# Substitutions in a minibinder against NADH-quinone oxidoreductase subunit E

The target is NADH-quinone oxidoreductase subunit E from Gammaproteobacteria.

Target sequence: MTTALQLTGHRDQLFNQVIRQQLDSWISKYPPGQSQSAVIPALHILQDSHDGWLSEGLMRALADYLEIPAISVFEVATFYTMFELKPVGKHKISVCTNISCLLCGSEEIANHLQKRLGIGFGQTTADGKFTLKEVECLGACVGAPMLLLDRQYHEHLTPDKVDALLGEVK

Starting binder sequence: GDVEEFKRGIRRLQRYYNRVKRNRSLSPAVRRRELAKLRSRLELWRDFLAVPDEDDPLGRRIMRELIRHMRRFQ

The predicted pose of the binder on its target:
């Protein structure tokens, strides 16, 4: 774990000026003493700025910053599926594998992605570029087969469209 | 729109909370622990909704992600 400095409370090294400004902007929306109300926006800010995932050290530093117990941050981070608690690739691809999604053609796309990327769900490509995630329902099957690349929906997919999409991302 | 859907999600979670509160098939300890978790989630969601900033891109993204998560409570 490369977070030893983060675990020691070196906030200036973990939270640069831009991050602190973003955190403080959200914290200021709540009355003094209620910084815990900003925990979900704060986790998003930190995940976005730290390679897409939340280390234990980062979560402990946030708890210190918000002046709340570390367990309070851990409970939130572990409950909501949009938070990544282990290292991820540069880009996250989320595919619905629910039975209703599979019946609408998502199985072909999921199989194609695993074959093309050489990884299974929950894994990251060797070059660190992609992490493939399994999710429950991204919505109704209207846009199926579909995937979520980072924060953008892509609908009505075919294997060729998937290949094109993968080739466009750096 | 998204605000209305988010409010509906809060109401659904509140109804689920009430069902758990009345569920006599759960031991008192299990029921108490589950209610505490649900109360904490409701508080965070209500606190998030109370923030008056409809134009914040991060806020809109968080709302959509929470709405997706809330659909799991149907």

All structures and binding outcomes here are computed predictions, not measurements.

## I62E

This variant is predicted to bind far worse than the starting design. Binder Ile62, on helix 3, rests against the target's Pro41 and His44, and with glutamate there the model finds no reliable placement for the binder. The likely problem is that a carboxylate must shed water to enter a spot suited to a hydrocarbon side chain. Ile62 stays.

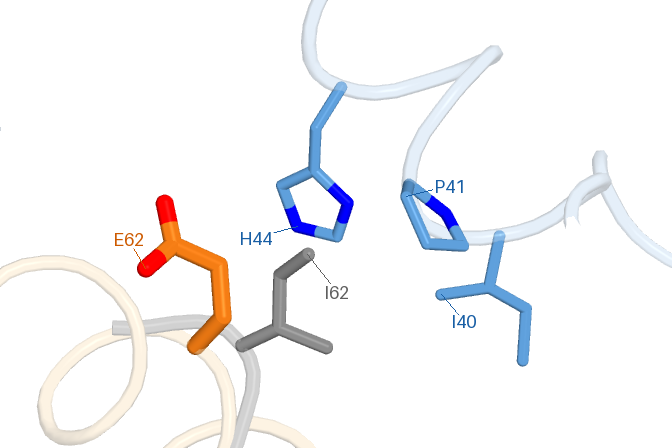
I62E laid onto the earlier design's pose, with the old side chain in gray, the new one in orange, and target Ile40, Pro41 and His44 in blue. Each close-up shows one of several predicted models, with close polar atoms joined by dashes; the discussion ignores those that don't recur across predictions.

## L44K

L44K is also computed to be strongly unfavorable relative to the start. Binder Leu44, on helix 2, lies against the target's Val39 and Ile40, whereas the lysine variant has no convincing bound arrangement. Those aliphatic side chains offer nothing to compensate a charged amine, which probably explains the loss. Leucine is retained.

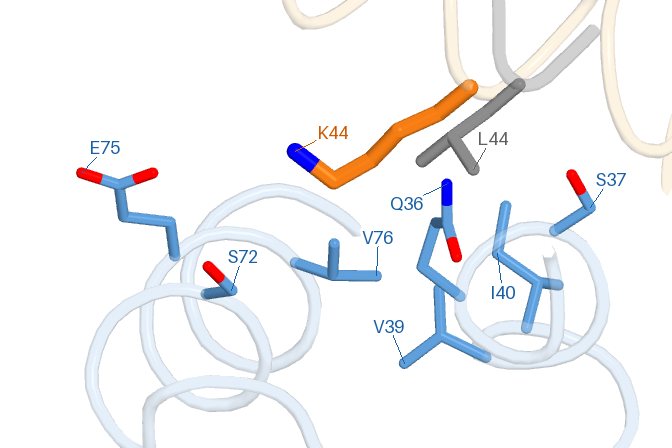
L44K superimposed on the earlier design's pose, with target residues including Ser37, Val39, Ile40 and Val76.

## I62K

With I62K, the binder is much less likely to bind than the starting design, by the model. Isoleucine's packing against target Pro41 and His44 again gives way to a complex too uncertain to interpret. Since both charges fare badly, the site seems to need nonpolar packing, and the substitution is dropped.

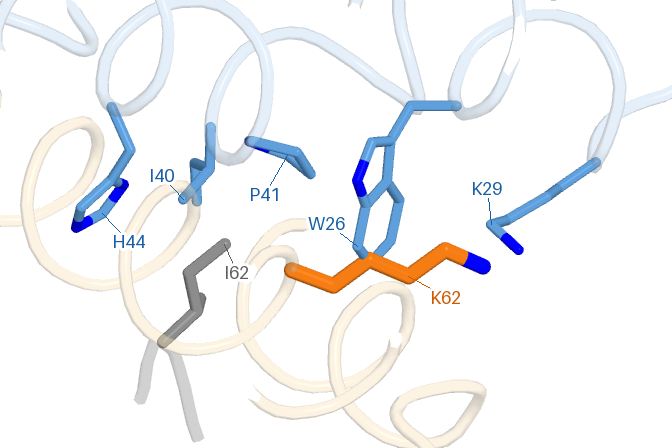
I62K overlaid on the earlier design's pose, with target Trp26, Lys29, Ile40, Pro41 and His44.

## L58F

L58F is predicted to stabilize the complex. On binder helix 3, phenylalanine touches the same target residues that leucine does: Trp26, His44 and Ile45. Its broader ring may fit this partly aromatic surface more fully. Elsewhere, binder Asp47 gains packing against target Tyr30, and binder Leu66 against target Ile40, so a small shift in seating could also contribute. This becomes the best design so far.

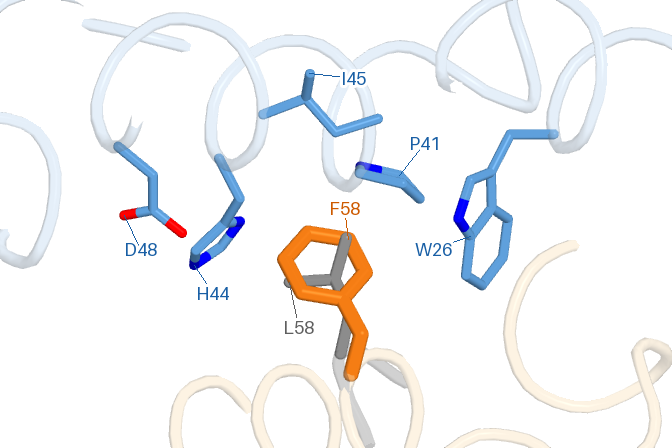
L58F beside target Trp26, Pro41, His44, Ile45 and Asp48.

## R61K

Added to the L58F design, R61K is predicted to bind worse. Binder Arg61, on helix 3, forms a salt bridge with target Asp48 and lies against target Arg151 despite their like charges. Lysine keeps the salt bridge and the nearby repulsion but loses the packing, and binder Asp47 also stops packing against target Tyr30.

Arginine's flat guanidinium group can stack in a way that lysine's amine cannot, so shape may matter here beyond charge. Lysine is not adopted.

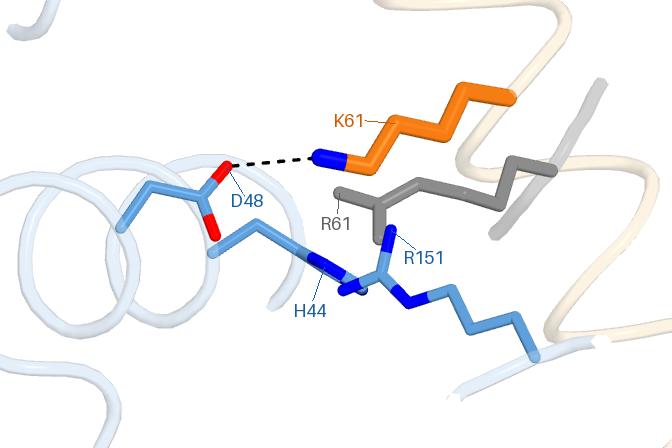
R61K with target His44, Asp48 and Arg151.

## F58Q

The model finds F58Q unfavorable compared with the best design so far. Glutamine makes a hydrogen bond to target Trp26 but gives up the ring's packing against target Trp26, His44 and Ile45. The polar contact apparently cannot repay the loss of nonpolar surface, so Phe58 remains.

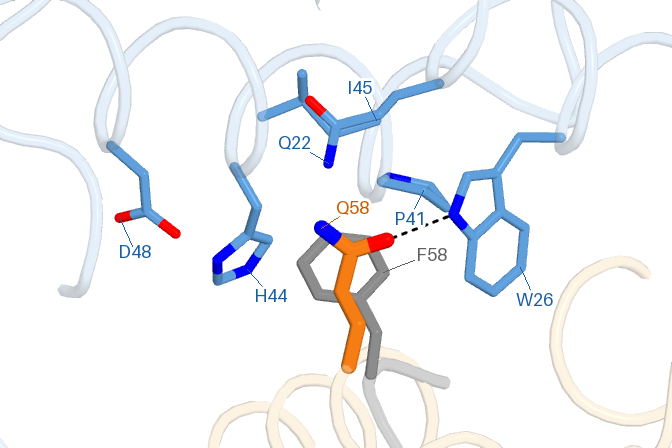
F58Q among target residues including Trp26, His44 and Ile45.

## F58M and I62V

Together, F58M and I62V are predicted to destabilize the complex greatly. Binder Met58 still reaches target Trp26, His44 and Ile45, while binder Val62 keeps target Pro41 and His44 and adds Ile40. The losses lie elsewhere: binder Leu44 leaves target Ile40, and binder Leu66 leaves target Met82.

The smaller valine might change how the helices sit, but this variant cannot separate the substitutions, and the contacts hardly account for so large a drop. Neither is kept.

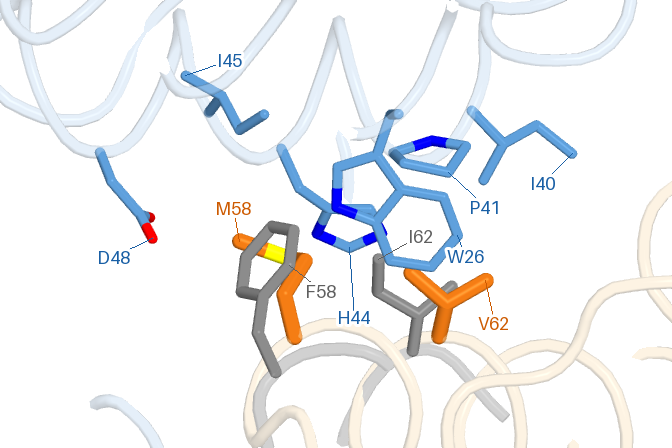
F58M and I62V with target Trp26, Ile40, Pro41, His44, Ile45 and Asp48.

## I62L

I62L alone is predicted to bind far worse than the best design so far. Leucine preserves the contacts with target Pro41 and His44 and adds Ile40, and binder Asp53 gains a salt bridge to target Lys29. However, binder Phe48 loses its packing against target Pro41, as does binder Asp47 against target Tyr30.

Leucine is the same size as isoleucine but branches farther from the backbone. The inference is that position 62 needs a particular shape as well as hydrophobicity, so that its neighbors can seat properly. Isoleucine stays.

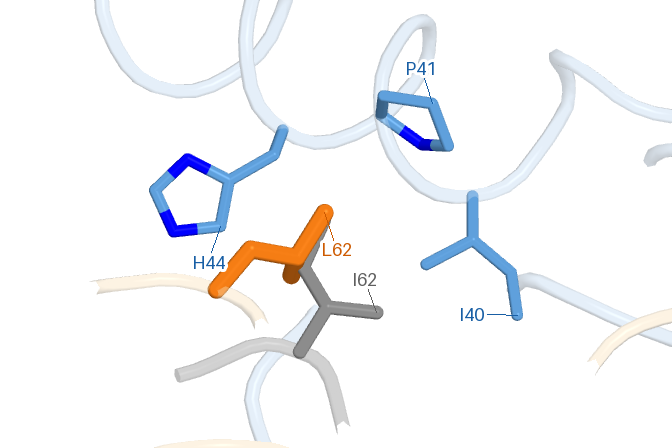
I62L next to target Ile40, Pro41 and His44.

## F48H

By the model, F48H makes binding much less likely. Binder Phe48, on helix 2, nestles against target Trp26 and Pro41, and the histidine variant yields no trustworthy pose. Histidine is aromatic too, but its smaller, more polar ring is probably a poor match for these largely nonpolar partners. The design keeps Phe48.

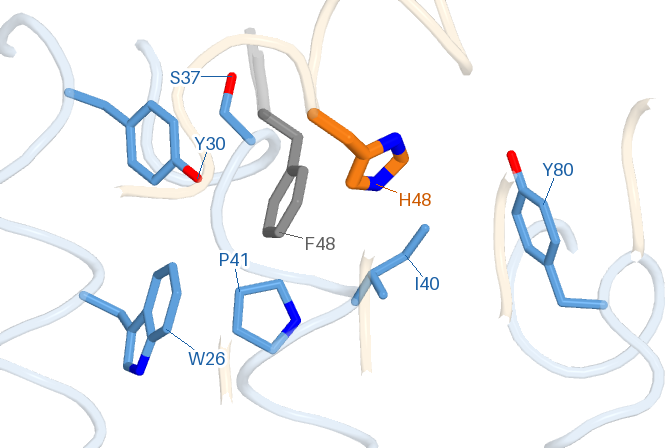
F48H with target residues including Trp26, Tyr30, Pro41 and Tyr80.

## R41H

The R41H variant is predicted to bind better than the L58F design. Binder Arg41, on helix 2, contacts only target Phe79. Histidine fits against target Glu75, Val76, Phe79 and Tyr80, and hydrogen bonds to Glu75 and Tyr80. One turn away, binder Lys37 now leans on target Glu75 and Phe79.

A shorter side chain that can both pack and hydrogen bond seems to suit this mixed polar and aromatic patch. The best design so far now carries R41H and L58F.

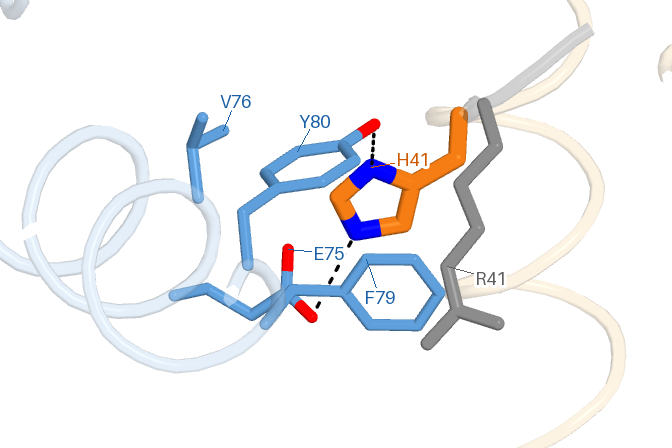
R41H beside target Glu75, Val76, Phe79 and Tyr80.

## K37I and F58L

Combining K37I and F58L leaves predicted binding about the same. On binder helix 2, Ile37 touches target Glu75 and Phe79 just as lysine does. Binder Leu58 holds target His44 and Ile45 but loses Trp26, and binder Leu66 loses target Met82.

Given the earlier gain from L58F, either Ile37 offsets the reversal or phenylalanine matters less in this background. The pair cannot settle which, and Lys37 and Phe58 remain.

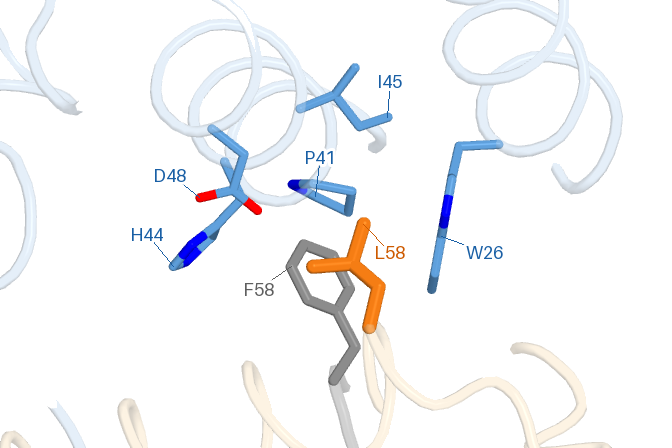
F58L with target Trp26, Pro41, His44, Ile45 and Asp48.

## H41Q

H41Q is computed to be roughly neutral. Glutamine retains the packing against target Phe79 and Tyr80 and the hydrogen bond to Tyr80, but not histidine's contacts with Glu75 and Val76. Binder Leu44 picks up target Val76, while binder Lys37 loses target Phe79.

Histidine and glutamine both engage target Tyr80 and arginine does not, which suggests that this contact matters more than the bond to Glu75. His41 is carried forward.

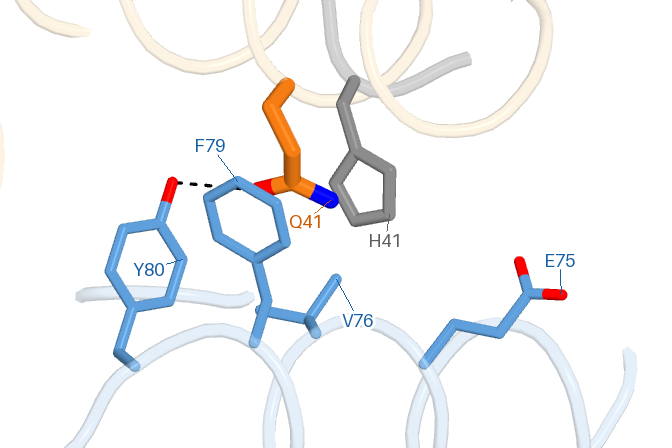
H41Q near target Glu75, Val76, Phe79 and Tyr80.

## A50D and F58M

With A50D and F58M, the binder is about as likely to bind as the best design so far, by the model. Position 50, on binder helix 2, makes no consistent target contact as either residue. Binder Met58 touches target His44 and Ile45 but not Trp26. Meanwhile, binder Arg68 gains packing against target Tyr153, and binder Leu66 loses target Met82.

Methionine's tolerance here points toward I62V as the main trouble in the earlier pair, although the backgrounds differ. Neither substitution is taken up.

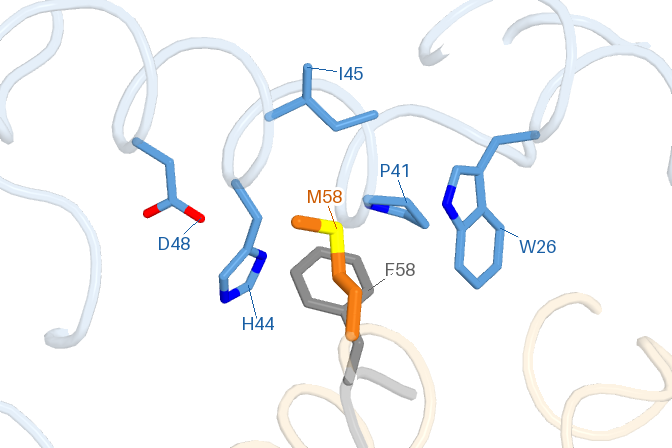
F58M alongside target Trp26, Pro41, His44, Ile45 and Asp48.

## R61F and H69E

R61F and H69E, both on binder helix 3, are together predicted to stabilize the complex. Phe61 gives up the salt bridge to target Asp48, removes the like charge near target Arg151, and packs against target Leu148 and Arg151. Where binder His69 rests on target Phe79 and Tyr80, Glu69 lies along target Tyr80, Thr81 and Met82. It hydrogen bonds to the backbone of Thr81 and Met82 and to the Thr81 side chain.

Binder Arg64 also gains contact with target Tyr153, and binder Arg68 with target Val135 and Glu136, while binder Glu65 loses its hydrogen bond to target His44.

A carboxylate is a natural partner for a loop's backbone NH groups, and an aromatic ring can pair well with arginine. Either could explain the gain, since neither is tested alone. Both join the best design so far.

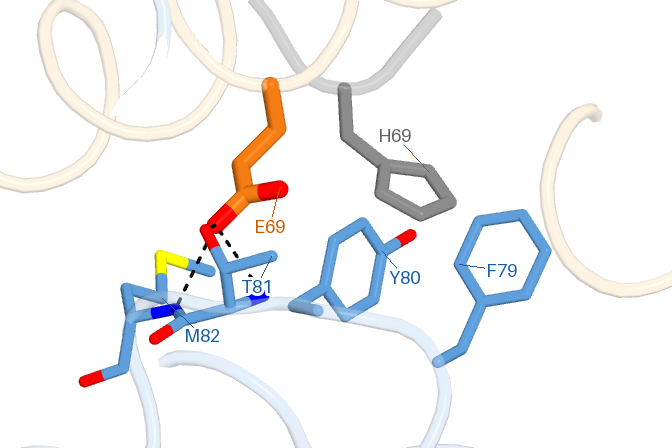
H69E with target Phe79, Tyr80, Thr81 and Met82.

## K37Y and R68N

The pairing of K37Y and R68N is computed to be unfavorable. Binder Tyr37 keeps target Phe79 but loses Glu75. On binder helix 3, Arg68 lies across target Val135, Glu136 and Leu138. Asparagine instead touches target Cys137 and Leu138, hydrogen bonding to the backbone of Leu138 and Gly139 and to Tyr153.

Binder Phe61 gains target Tyr153, but binder His41 loses its hold on target Glu75, and binder Leu66 leaves target Ile40. The new hydrogen bonds apparently do not outweigh these losses, though neither substitution can be singled out. Both are discarded.

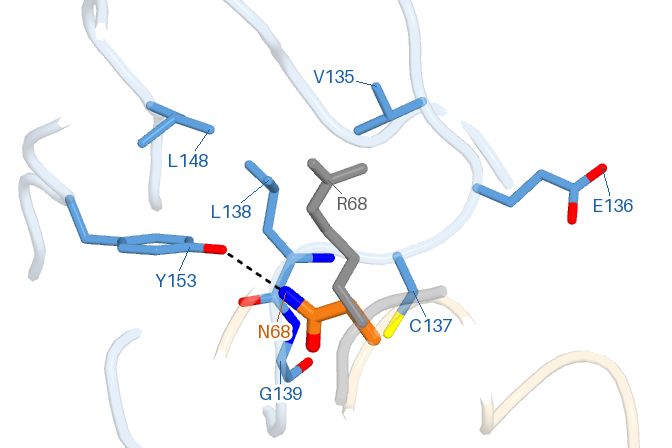
R68N among target residues including Val135, Glu136, Cys137, Leu138, Gly139 and Tyr153.

## The resulting design

The best design overall carries R41H, L58F, R61F and H69E. It is predicted to bind far better than the start, with a confidently modelled interface.

Final binder sequence: GDVEEFKRGIRRLQRYYNRVKRNRSLSPAVRRRELAKLRSHLELWRDFLAVPDEDDPFGRFIMRELIREMRRFQ

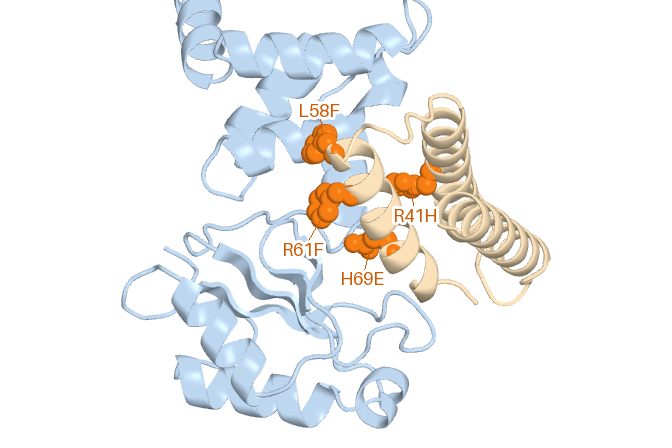
The whole final complex, with the target in pale blue, the binder in pale orange, and the R41H, L58F, R61F and H69E side chains as orange spheres.

## What this target wants from a binder

The predictions favor a closely fitted nonpolar core over the target's Trp26, Val39, Ile40, Pro41, His44 and Ile45. Binder Leu44, Phe48 and Ile62 carry it, with Ile62 sensitive even to a change in branching. Binder position 58 is more forgiving: phenylalanine is favored, while leucine and methionine are tolerated in some combinations.

Around that core, the model favors histidine or glutamine at binder position 41, hydrogen bonded to target Tyr80. It also favors, as a pair, phenylalanine at binder position 61 against target Leu148 and Arg151, and glutamate at binder position 69 against the backbone of target Thr81 and Met82.

The predictions argue against charges at binder positions 44 and 62, polar replacements at 48 and 58, and lysine at 61. They also caution against giving up established packing merely to add hydrogen bonds.